Side-chain replacements in a minibinder against the Death on curing protein

The target was the Death on curing protein from Polynucleobacter, or possibly one domain of it.

Target sequence: MHFHLLDESDLVEIHDSVIGSHELQGLAVDKSLSGVLARLQNRINYGLMNDVFQYAACAGIFIAKAHCFNDANKRTAAAVVHLILLTHNYSPNFDNNDLGKWIVLVVNDALDEGQFAEFLRQTC

Starting minibinder: MENIKKYLEKMLEEVEEAEEIPKKMAGEDDDDDLEEFPEKLPKLKRLIEKFLEELEKQEKIDEKLLKKMAIVLIAAEFLLEKFKEKINQ

Here is the predicted structure of the unmutated complex.
Amino acid sequence: MHFHLLDESDLVEIHDSVIGSHELQGLAVDKSLSGVLARLQNRINYGLMNDVFQYAACAGIFIAKAHCFNDANKRTAAAVVHLILLTHNYSPNFDNNDLGKWIVLVVNDALDEGQFAEFLRQTC
Amino acid sequence: MENIKKYLEKMLEEVEEAEEIPKKMAGEDDDDDLEEFPEKLPKLKRLIEKFLEELEKQEKIDEKLLKKMAIVLIAAEFLLEKFKEKINQ
């Protein structure tokens, strides 16, 4: 399986696209994007992902939980999930509000990664 | 690449519809999120139009362009969702 991988510039551009001008821009103090991307790459390298939906779910969870940005972390996570699906030629049948609700549930451990991946799979 | 083209076409229609609804229909509060509409919406529209023209010229899209198109679609969707939420208050 070949995935279109994320880099730091992708995450910054996505964050810039979803954050409002009145919100606190940029990375939080003592945070970097390299750690979250390295963890995601390790998951991919060790063959723990069977499809794009598992990849998108993992990426969304890692970004939402890492809190690398001052504001818009959950929105950025939702947008990353969307980006991965769109760039792998899927047609998501959900809006950003739906995705945001799932991200909140996963961050609060009310749903697990597999359940999130299955939601994505069923809505594409 | 057919799916992202369909999304670009759909988003262009939604952006054009949103341009016809004046900000004066917003709710009681001055919403800081809605202040971005006059600045951002025309820029996103122009980008979507450019992407659709590019897709008509090319049958193969590289990964970098595909990411840019997806990011613009996502940005437009977030902006329109904020607008729709205000209208429905």
């Amino acid at each position: 399986m070949h995935f279109h991988l994320l880099d730091e510039s992708d995450l910054v551009e996505i964050h810039d696209s979803v954050i409002g001008s009145h919100e606190l821009q940029g990375l939080a103090v003592d945070k970097s994007l390299s750690g979250v991307l390295a963890r995601l790459q390790n998951r991919i390298n060790y063959g723990l992902m069977n499809d794009v939906f598992q990849y998108a779910a993992c990426a969304g969870i890692f970004i939402a939980k890492a809190h690398c940005f001052n504001d818009a972390n959950k929105r950025t996570a939702a947008a990353v999930v969307h980006l991965i699906l769109l760039t792998h030629n899927y047609s998501p049948n959900f809006d950003n509000n739906d995705l945001g609700k799932w991200i909140v549930l996963v961050v609060n451990d009310a749903l697990d990664e597999g359940q999130f991946a299955e939601f994505l799979r069923q809505t594409c | 690449m057919e799916n992202i083209k369909k999304y670009l076409e759909k988003m262009l229609e939604e952006v054009e519809e949103a341009e016809e609804i004046p900000k004066k229909m917003a709710g009681e509060d001055d919403d800081d999120d809605l202040e971005e509409f006059p600045e951002k919406l025309p820029k996103l529209k122009r980008l979507i139009e450019k992407f659709l023209e590019e897709l008509e010229k090319q049958e193969k899209i590289d990964e970098k362009l595909l990411k840019k198109m997806a990011i613009v679609l996502i940005a437009a969707e977030f902006l329109l969702e904020k607008f729709k939420e205000k209208i429905n208050q």

All structures and binding effects described here were predicted by computation, and none was measured.

The first candidate introduced Ile74Gln/Ala75His into the starting design, the initial parent sequence. In the binder's third helix, Ile74 had rested against target Ala79, His82 and Leu83, and Ala75 against target Ser17. The variant was predicted to bind about as well as the parent sequence. Gln74 hydrogen-bonded to target His82 and Asn96, and His75 to the backbone of target Ser17. These bonds may have merely offset the cost of putting polar groups against a partly nonpolar surface.

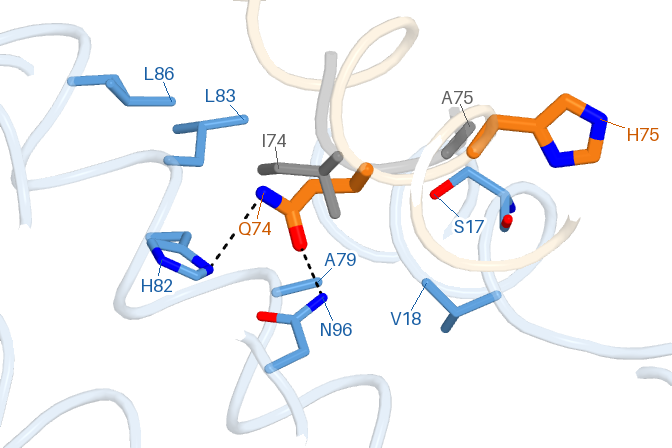
Ile74Gln/Ala75His near target Ser17, Ala79, His82 and Asn96, with old side chains in gray, new ones in orange and target residues in blue. The close-ups each come from a single predicted structure, whose polar contacts are dashed; the text goes by what most predictions agree on, which may be fewer bonds.

Tyr7Met/Leu66Thr altered a first-helix tyrosine that lay against target Leu86, Ser91 and Pro92, and a third-helix leucine touching target Thr87. The variant was classed as preserving predicted affinity. Met7 kept the contacts with Leu86 and Ser91, and Thr66 still met Thr87, so neither the ring nor the full bulk of leucine appeared essential.

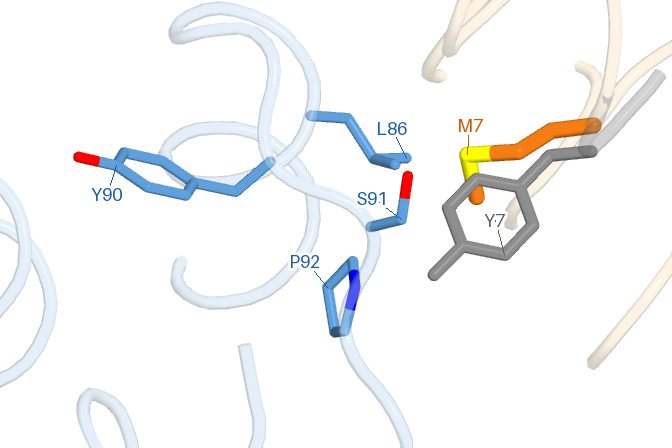
Tyr7Met beside target Leu86, Ser91 and Pro92.

In Ile71Val/Glu85Arg, both on the third helix, the original isoleucine had contacted target Glu13 and Ile14, while the glutamate only grazed target Asn97. Relative to the parent sequence, the pair did not appreciably alter the modelled association. Val71 retained Glu13 alone and Arg85 found no steady partner, suggesting that the lost contacts had contributed little.

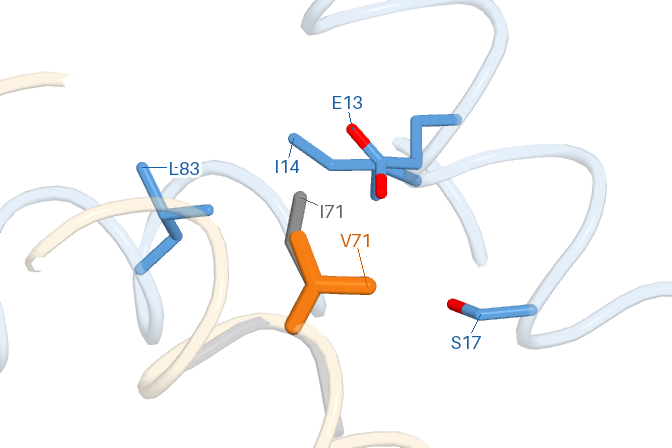
Ile71Val near target Glu13 and Ile14.

Glu35Val/Ile71Arg replaced the same isoleucine along with a second-helix glutamate that brushed target His22. This variant was predicted to be a roughly equal binder. Val35 made no lasting target contact, whereas Arg71 lay along target Glu13 and Ile14 and formed a salt bridge with Glu13. Its long aliphatic stem probably stood in for isoleucine, but the added charge pair brought no evident gain.

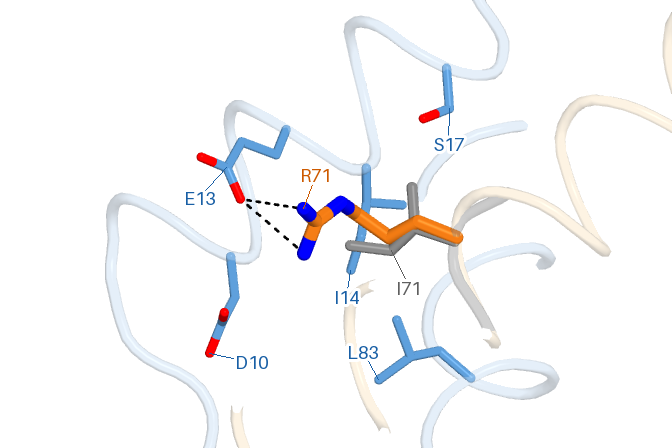
Ile71Arg near target Asp10, Glu13 and Ile14.

Met1Tyr/Lys67Leu changed the binder's terminal residue, whose backbone hydrogen-bonded to target Asn89, and a third-helix lysine that formed a salt bridge with target Asp10 and a hydrogen bond to the backbone of target Leu5. The calculations indicated that the pair strongly disfavored complex formation. Tyr1 scarcely reached Asn89, and Leu67 settled against target Leu83 and Thr87. Nonpolar contact was probably a poor substitute for the lysine's charge pairing, although the terminal replacement may have contributed.

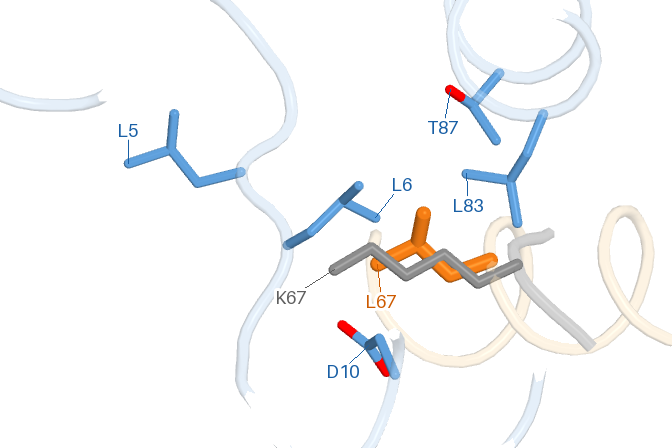
Lys67Leu among target Leu5, Asp10, Leu83 and Thr87.

The next candidate was Glu36Arg/Lys67Leu/Glu77Pro/Glu81Arg. Besides the lysine, it replaced second-helix Glu36, which hydrogen-bonded to target Ser21, and third-helix Glu77 and Glu81, which both touched target Asn96, with Glu81 also close to the like charge of target Asp95. Predicted affinity declined sharply. No reliable binding arrangement emerged, so new contacts could not be assigned. Loss of the salt bridge and insertion of a helix-breaking proline were both plausible causes.

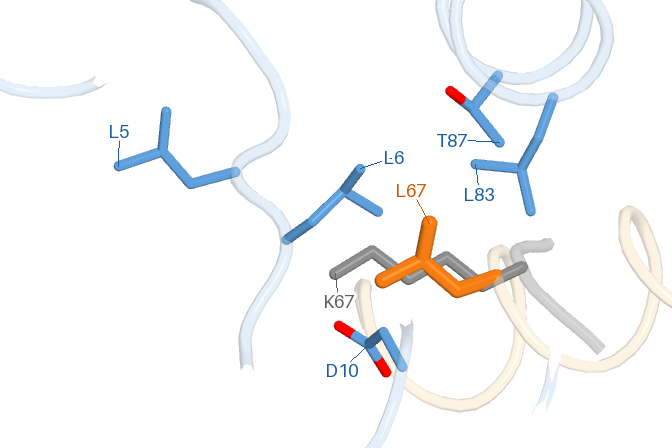
Lys67Leu with target Leu5, Leu6, Asp10, Leu83 and Thr87.

Asp32Pro/Glu36Lys addressed the second helix, where Asp32 had touched target His22 and Glu36 had bonded to target Ser21. The variant and the parent sequence were predicted to bind about equally. Pro32 only skimmed Ser21 and Lys36 had no stable partner, but binder Asp33 took up hydrogen bonds to Ser21. This edge of the interface seemed able to rearrange at little cost.

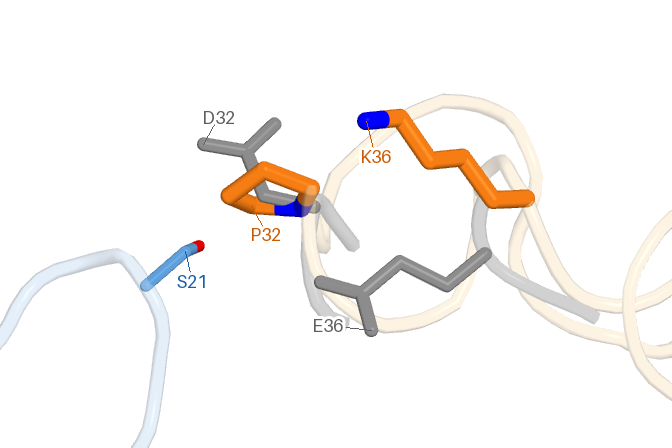
Glu36Lys and Asp32Pro near target Ser21, with the old binder superimposed on the new pose.

Tyr7Phe/Glu36Lys/Lys67His/Ile71Tyr changed the side chains facing target Leu86, Ser21, Asp10 and Ile14, respectively. The variant was classed as greatly lowering predicted affinity, and its placement on the target was too uncertain to interpret. Since Lys36 and a methionine at position 7 had been tolerated, the likelier causes were the short, mostly uncharged His67 and the bulky ring of Tyr71.

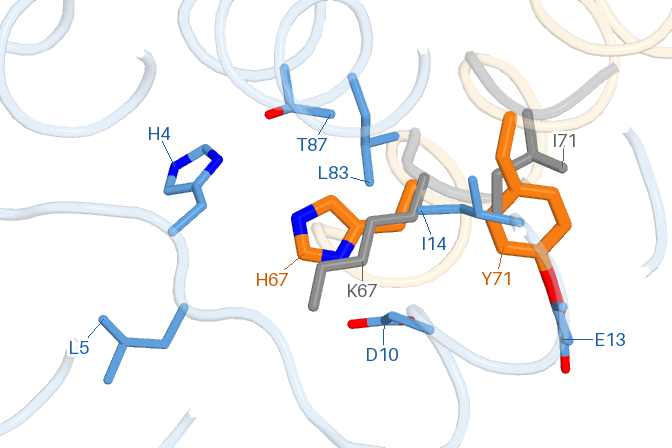
Lys67His and Ile71Tyr near target Asp10, Glu13 and Ile14.

Asn3Ser/Asp32Asn/Ile71Ala/Phe78Tyr spanned all three helices. Asn3 had hydrogen-bonded to target Asn89 and Ser91, Asp32 had touched target His22, Ile71 had met target Glu13 and Ile14, and Phe78 had lain against target Val18, Arg75 and Asn96. Relative to the parent sequence, the set weakened the modelled association. Ser3 touched Asn89 without hydrogen bonding, Asn32 grazed target Ser21, and Ala71 reached only Glu13. Tyr78 bonded to the backbone of Val18 but left Asn96. Several small losses may have accumulated, and none could be singled out.

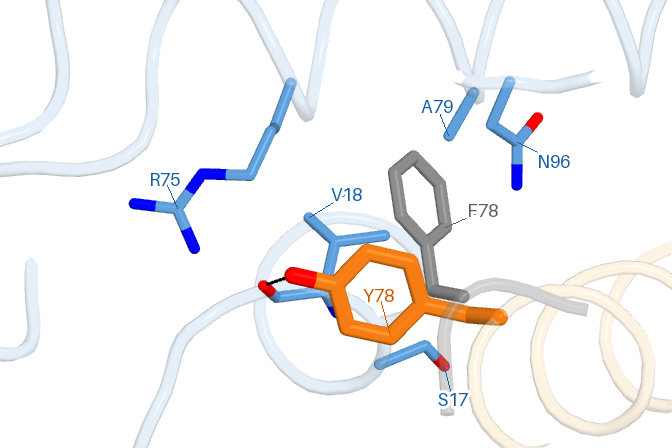
Phe78Tyr among target Val18, Arg75 and Asn96.

Glu36Ala/Glu63Ser removed the acids that hydrogen-bonded to target Ser21 and, from the third helix, to target His4. The variant was expected to be about as good a binder as the parent sequence. Ser63 preserved the bond to His4, and although Ala36 made no steady contact, binder Asp33 engaged the backbone of Ser21. Neither position appeared to require a negative charge.

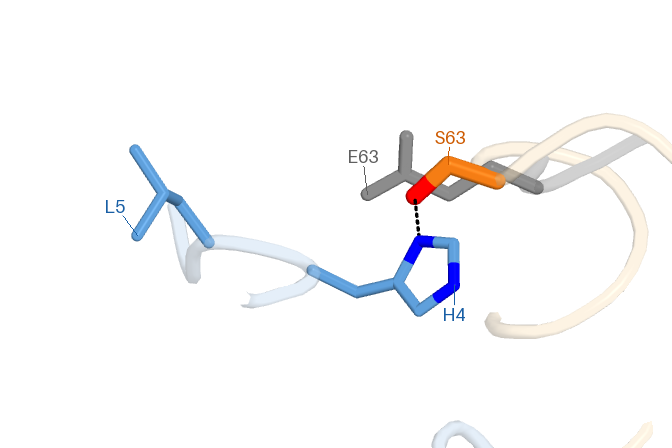
Glu63Ser beside target His4 and Leu5.

Asn3Glu/Lys23Glu replaced the asparagine bonded to target Asn89 and Ser91, together with a loop lysine that had no regular target contact. The calculations indicated that the pair was essentially neutral toward complex formation. Glu3 lay along target Asn89, Tyr90 and Ser91 and bonded to Asn89 through its own backbone, which may have compensated for the lost side-chain bonds. Glu23 remained unengaged.

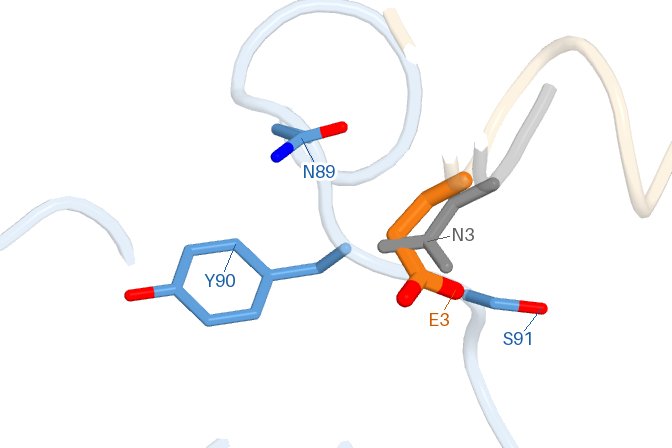
Asn3Glu beside target Asn89, Tyr90 and Ser91.

Lys23Asp/Ile71Met/Ile74Val/Glu77Ser combined a change to that loop lysine with three in the third helix. Ile71 had faced target Glu13 and Ile14, Ile74 target Ala79, His82 and Leu83, and Glu77 target Asn96. Predicted affinity improved, and this candidate became the parent sequence. Met71 extended its reach to target Asp10 and Leu83, Val74 added target Ile14 to its former partners, and Ser77 hydrogen-bonded to Asn96, while Asp23 stayed out of contact. Binder Tyr7, Leu73 and Phe78 also gained contacts with target His82, Leu86 and Ala78, respectively. A flexible methionine and smaller neighbors may have let the helix seat more closely, though no replacement was tested alone.

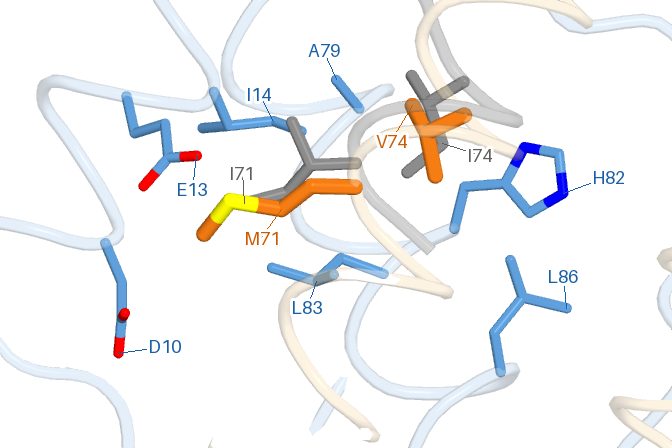
Ile74Val and Ile71Met among target Asp10, Glu13, Ile14, Ala79, His82 and Leu83.

On this new background, Ala70Leu/Ser77Tyr enlarged two third-helix residues, an alanine against target Leu86 and the serine bonded to target Asn96. The variant was predicted to bind far more weakly than the parent sequence. Leu70 touched target Leu86 and Thr87, and Tyr77 touched target His82 and Asn96 without the hydrogen bond. Binder Leu66 lost target Thr87 and binder Glu36 lost target Ser21, suggesting that the extra bulk had shifted the binder.

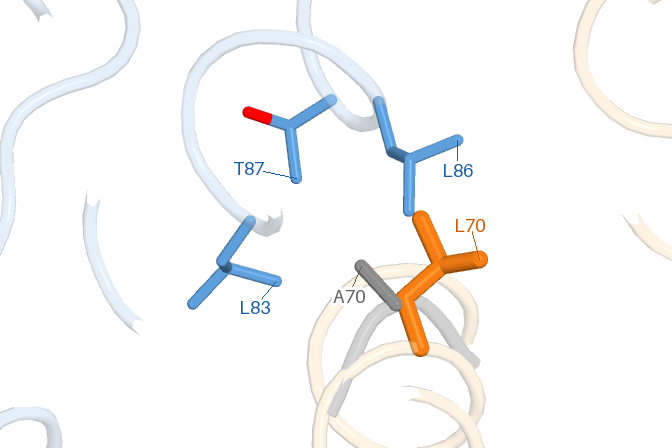
Ala70Leu near target Leu83, Leu86 and Thr87.

Ile4Lys/Lys67Glu/Ser77Gly/Phe78Ser replaced a first-helix isoleucine in slight contact with target Leu86 and Asn89, the lysine paired with target Asp10, the serine bonded to target Asn96, and the ring lying between target Val18 and Ala79. The variant was classed as severely lowering predicted affinity, and no dependable complex was obtained. Charge reversal opposite Asp10, a helix-loosening glycine and removal of the ring could each have contributed.

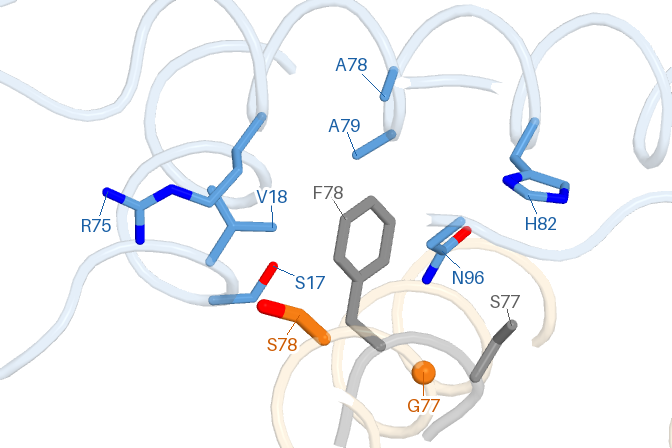
Phe78Ser and Ser77Gly near target Val18, Arg75, Ala79 and Asn96.

In Glu36Gln/Val74Ala, the glutamate had bonded to target Ser21 and the valine had nestled among target Ile14, Ala79, His82 and Leu83. Relative to the parent sequence, the pair greatly weakened the modelled association. Gln36 hardly met Ser21, and Ala74 retained only His82. Because position 36 had tolerated lysine and alanine in the starting design, an underfilled space at position 74 was the more probable cause.

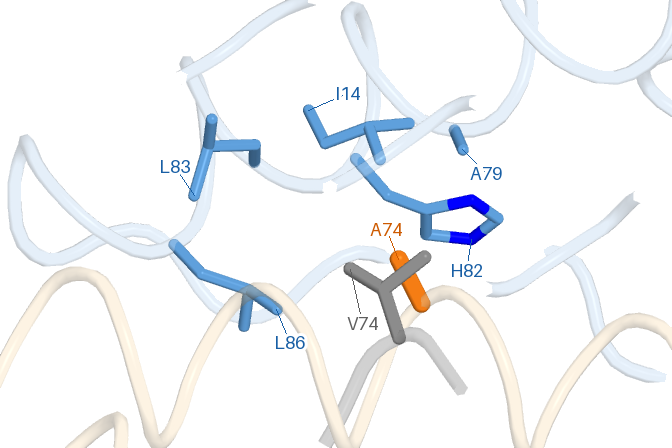
Val74Ala among target Ile14, Ala79, His82 and Leu83.

Asn3Ile/Leu73Met changed the asparagine bonded to the backbone of target Asn89 and a third-helix leucine resting on target Leu86. The variant was predicted to be the weaker binder. Met73 kept its partner, while Ile3 touched target Asn89 and Ser91 without hydrogen bonding, and binder Met1 lost its backbone bond to Asn89. As with Ser3, the absence of a bond from position 3 to this target loop may have mattered.

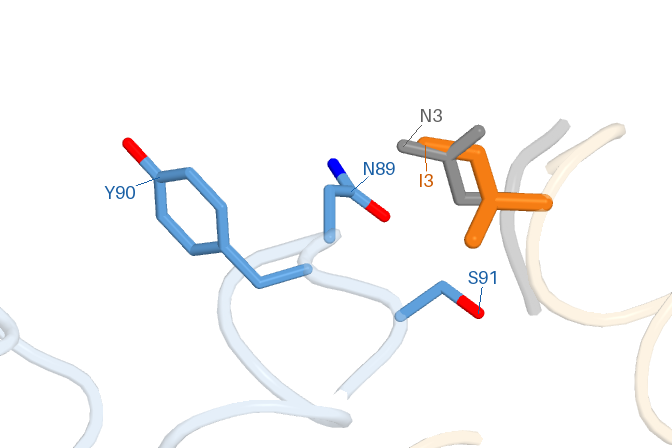
Asn3Ile beside target Asn89, Tyr90 and Ser91.

Glu63Asn/Phe78Gln replaced the glutamate bonded to target His4 and the ring that contacted target Val18, Arg75, Ala78, Ala79 and Asn96. The calculations indicated that the pair disfavored complex formation. Asn63 was left at the margin of His4. Gln78 touched Val18 and bonded to the backbone of Arg75 but lost the ring's other partners, and binder Val74 parted from target Ile14. A polar bond probably could not replace broad aromatic contact, although the lost bond to His4 may have shared responsibility.

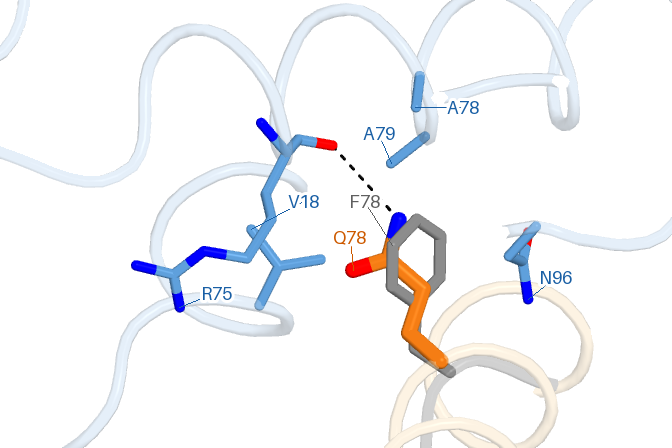
Phe78Gln among target Val18, Arg75, Ala78, Ala79 and Asn96.

Glu9Arg/Glu49Phe replaced glutamates in the first and second helices, neither of which had a persistent target contact. Predicted affinity improved, and both replacements were kept. Neither new side chain engaged the target, but binder Ile4 settled against target Leu86 and Asn89 and binder Asn3 against target Tyr90, while some contacts with target Ser21, His22 and Asn89 were lost. The contacts did not clearly explain the gain, which may have arisen indirectly from the binder's fold or charge.

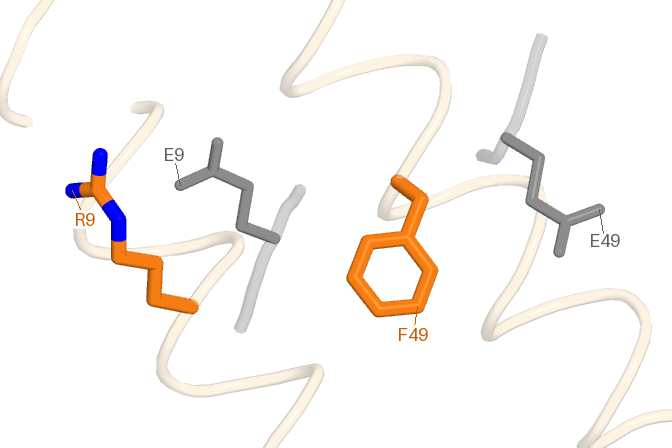
Glu9Arg and Glu49Phe, with no target residue close enough to be drawn.

The best design overall thus carried Glu9Arg/Lys23Asp/Glu49Phe/Ile71Met/Ile74Val/Glu77Ser. It was predicted to bind far better than the starting design, and its interface was modelled with confidence.

Final minibinder: MENIKKYLRKMLEEVEEAEEIPDKMAGEDDDDDLEEFPEKLPKLKRLIFKFLEELEKQEKIDEKLLKKMAMVLVAASFLLEKFKEKINQ

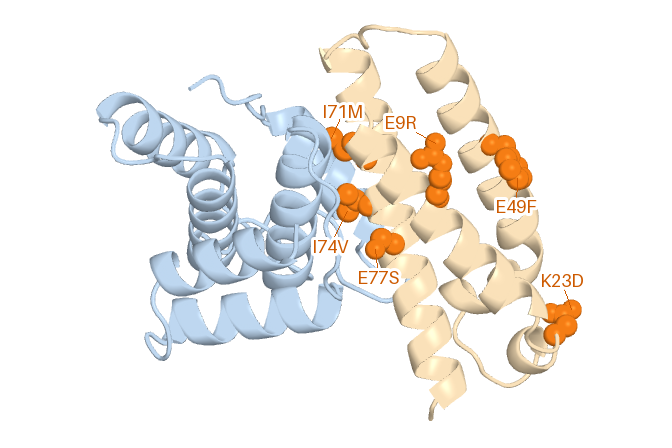
The whole final complex, with the target in pale blue, the binder in pale orange and side chains that differ from the start as orange spheres.

Taken together, the predictions favored an interface carried by the binder's third helix, although replacements were always made in groups and individual roles remained inferences. They favored lysine at position 67 opposite target Asp10, a medium-sized side chain such as valine at 74 among target Ile14, Ala79, His82 and Leu83, and phenylalanine at 78 against target Val18 and Arg75. Position 71 was more permissive, with methionine in the best design, and small residues suited positions 70 and 77, the serine at 77 bonding to target Asn96. In support, the predictions favored a residue at position 3 that hydrogen-bonded to target Asn89, one at 63 that bonded to target His4, and tyrosine or methionine at 7 against target Leu86, whereas the second-helix contacts with target Ser21 and His22 appeared adaptable. The changes to avoid, on this computed evidence, were replacing Lys67 or Phe78, shrinking position 74 to alanine, adding bulk at 70 and 77 together, and placing proline or glycine within the binding helix.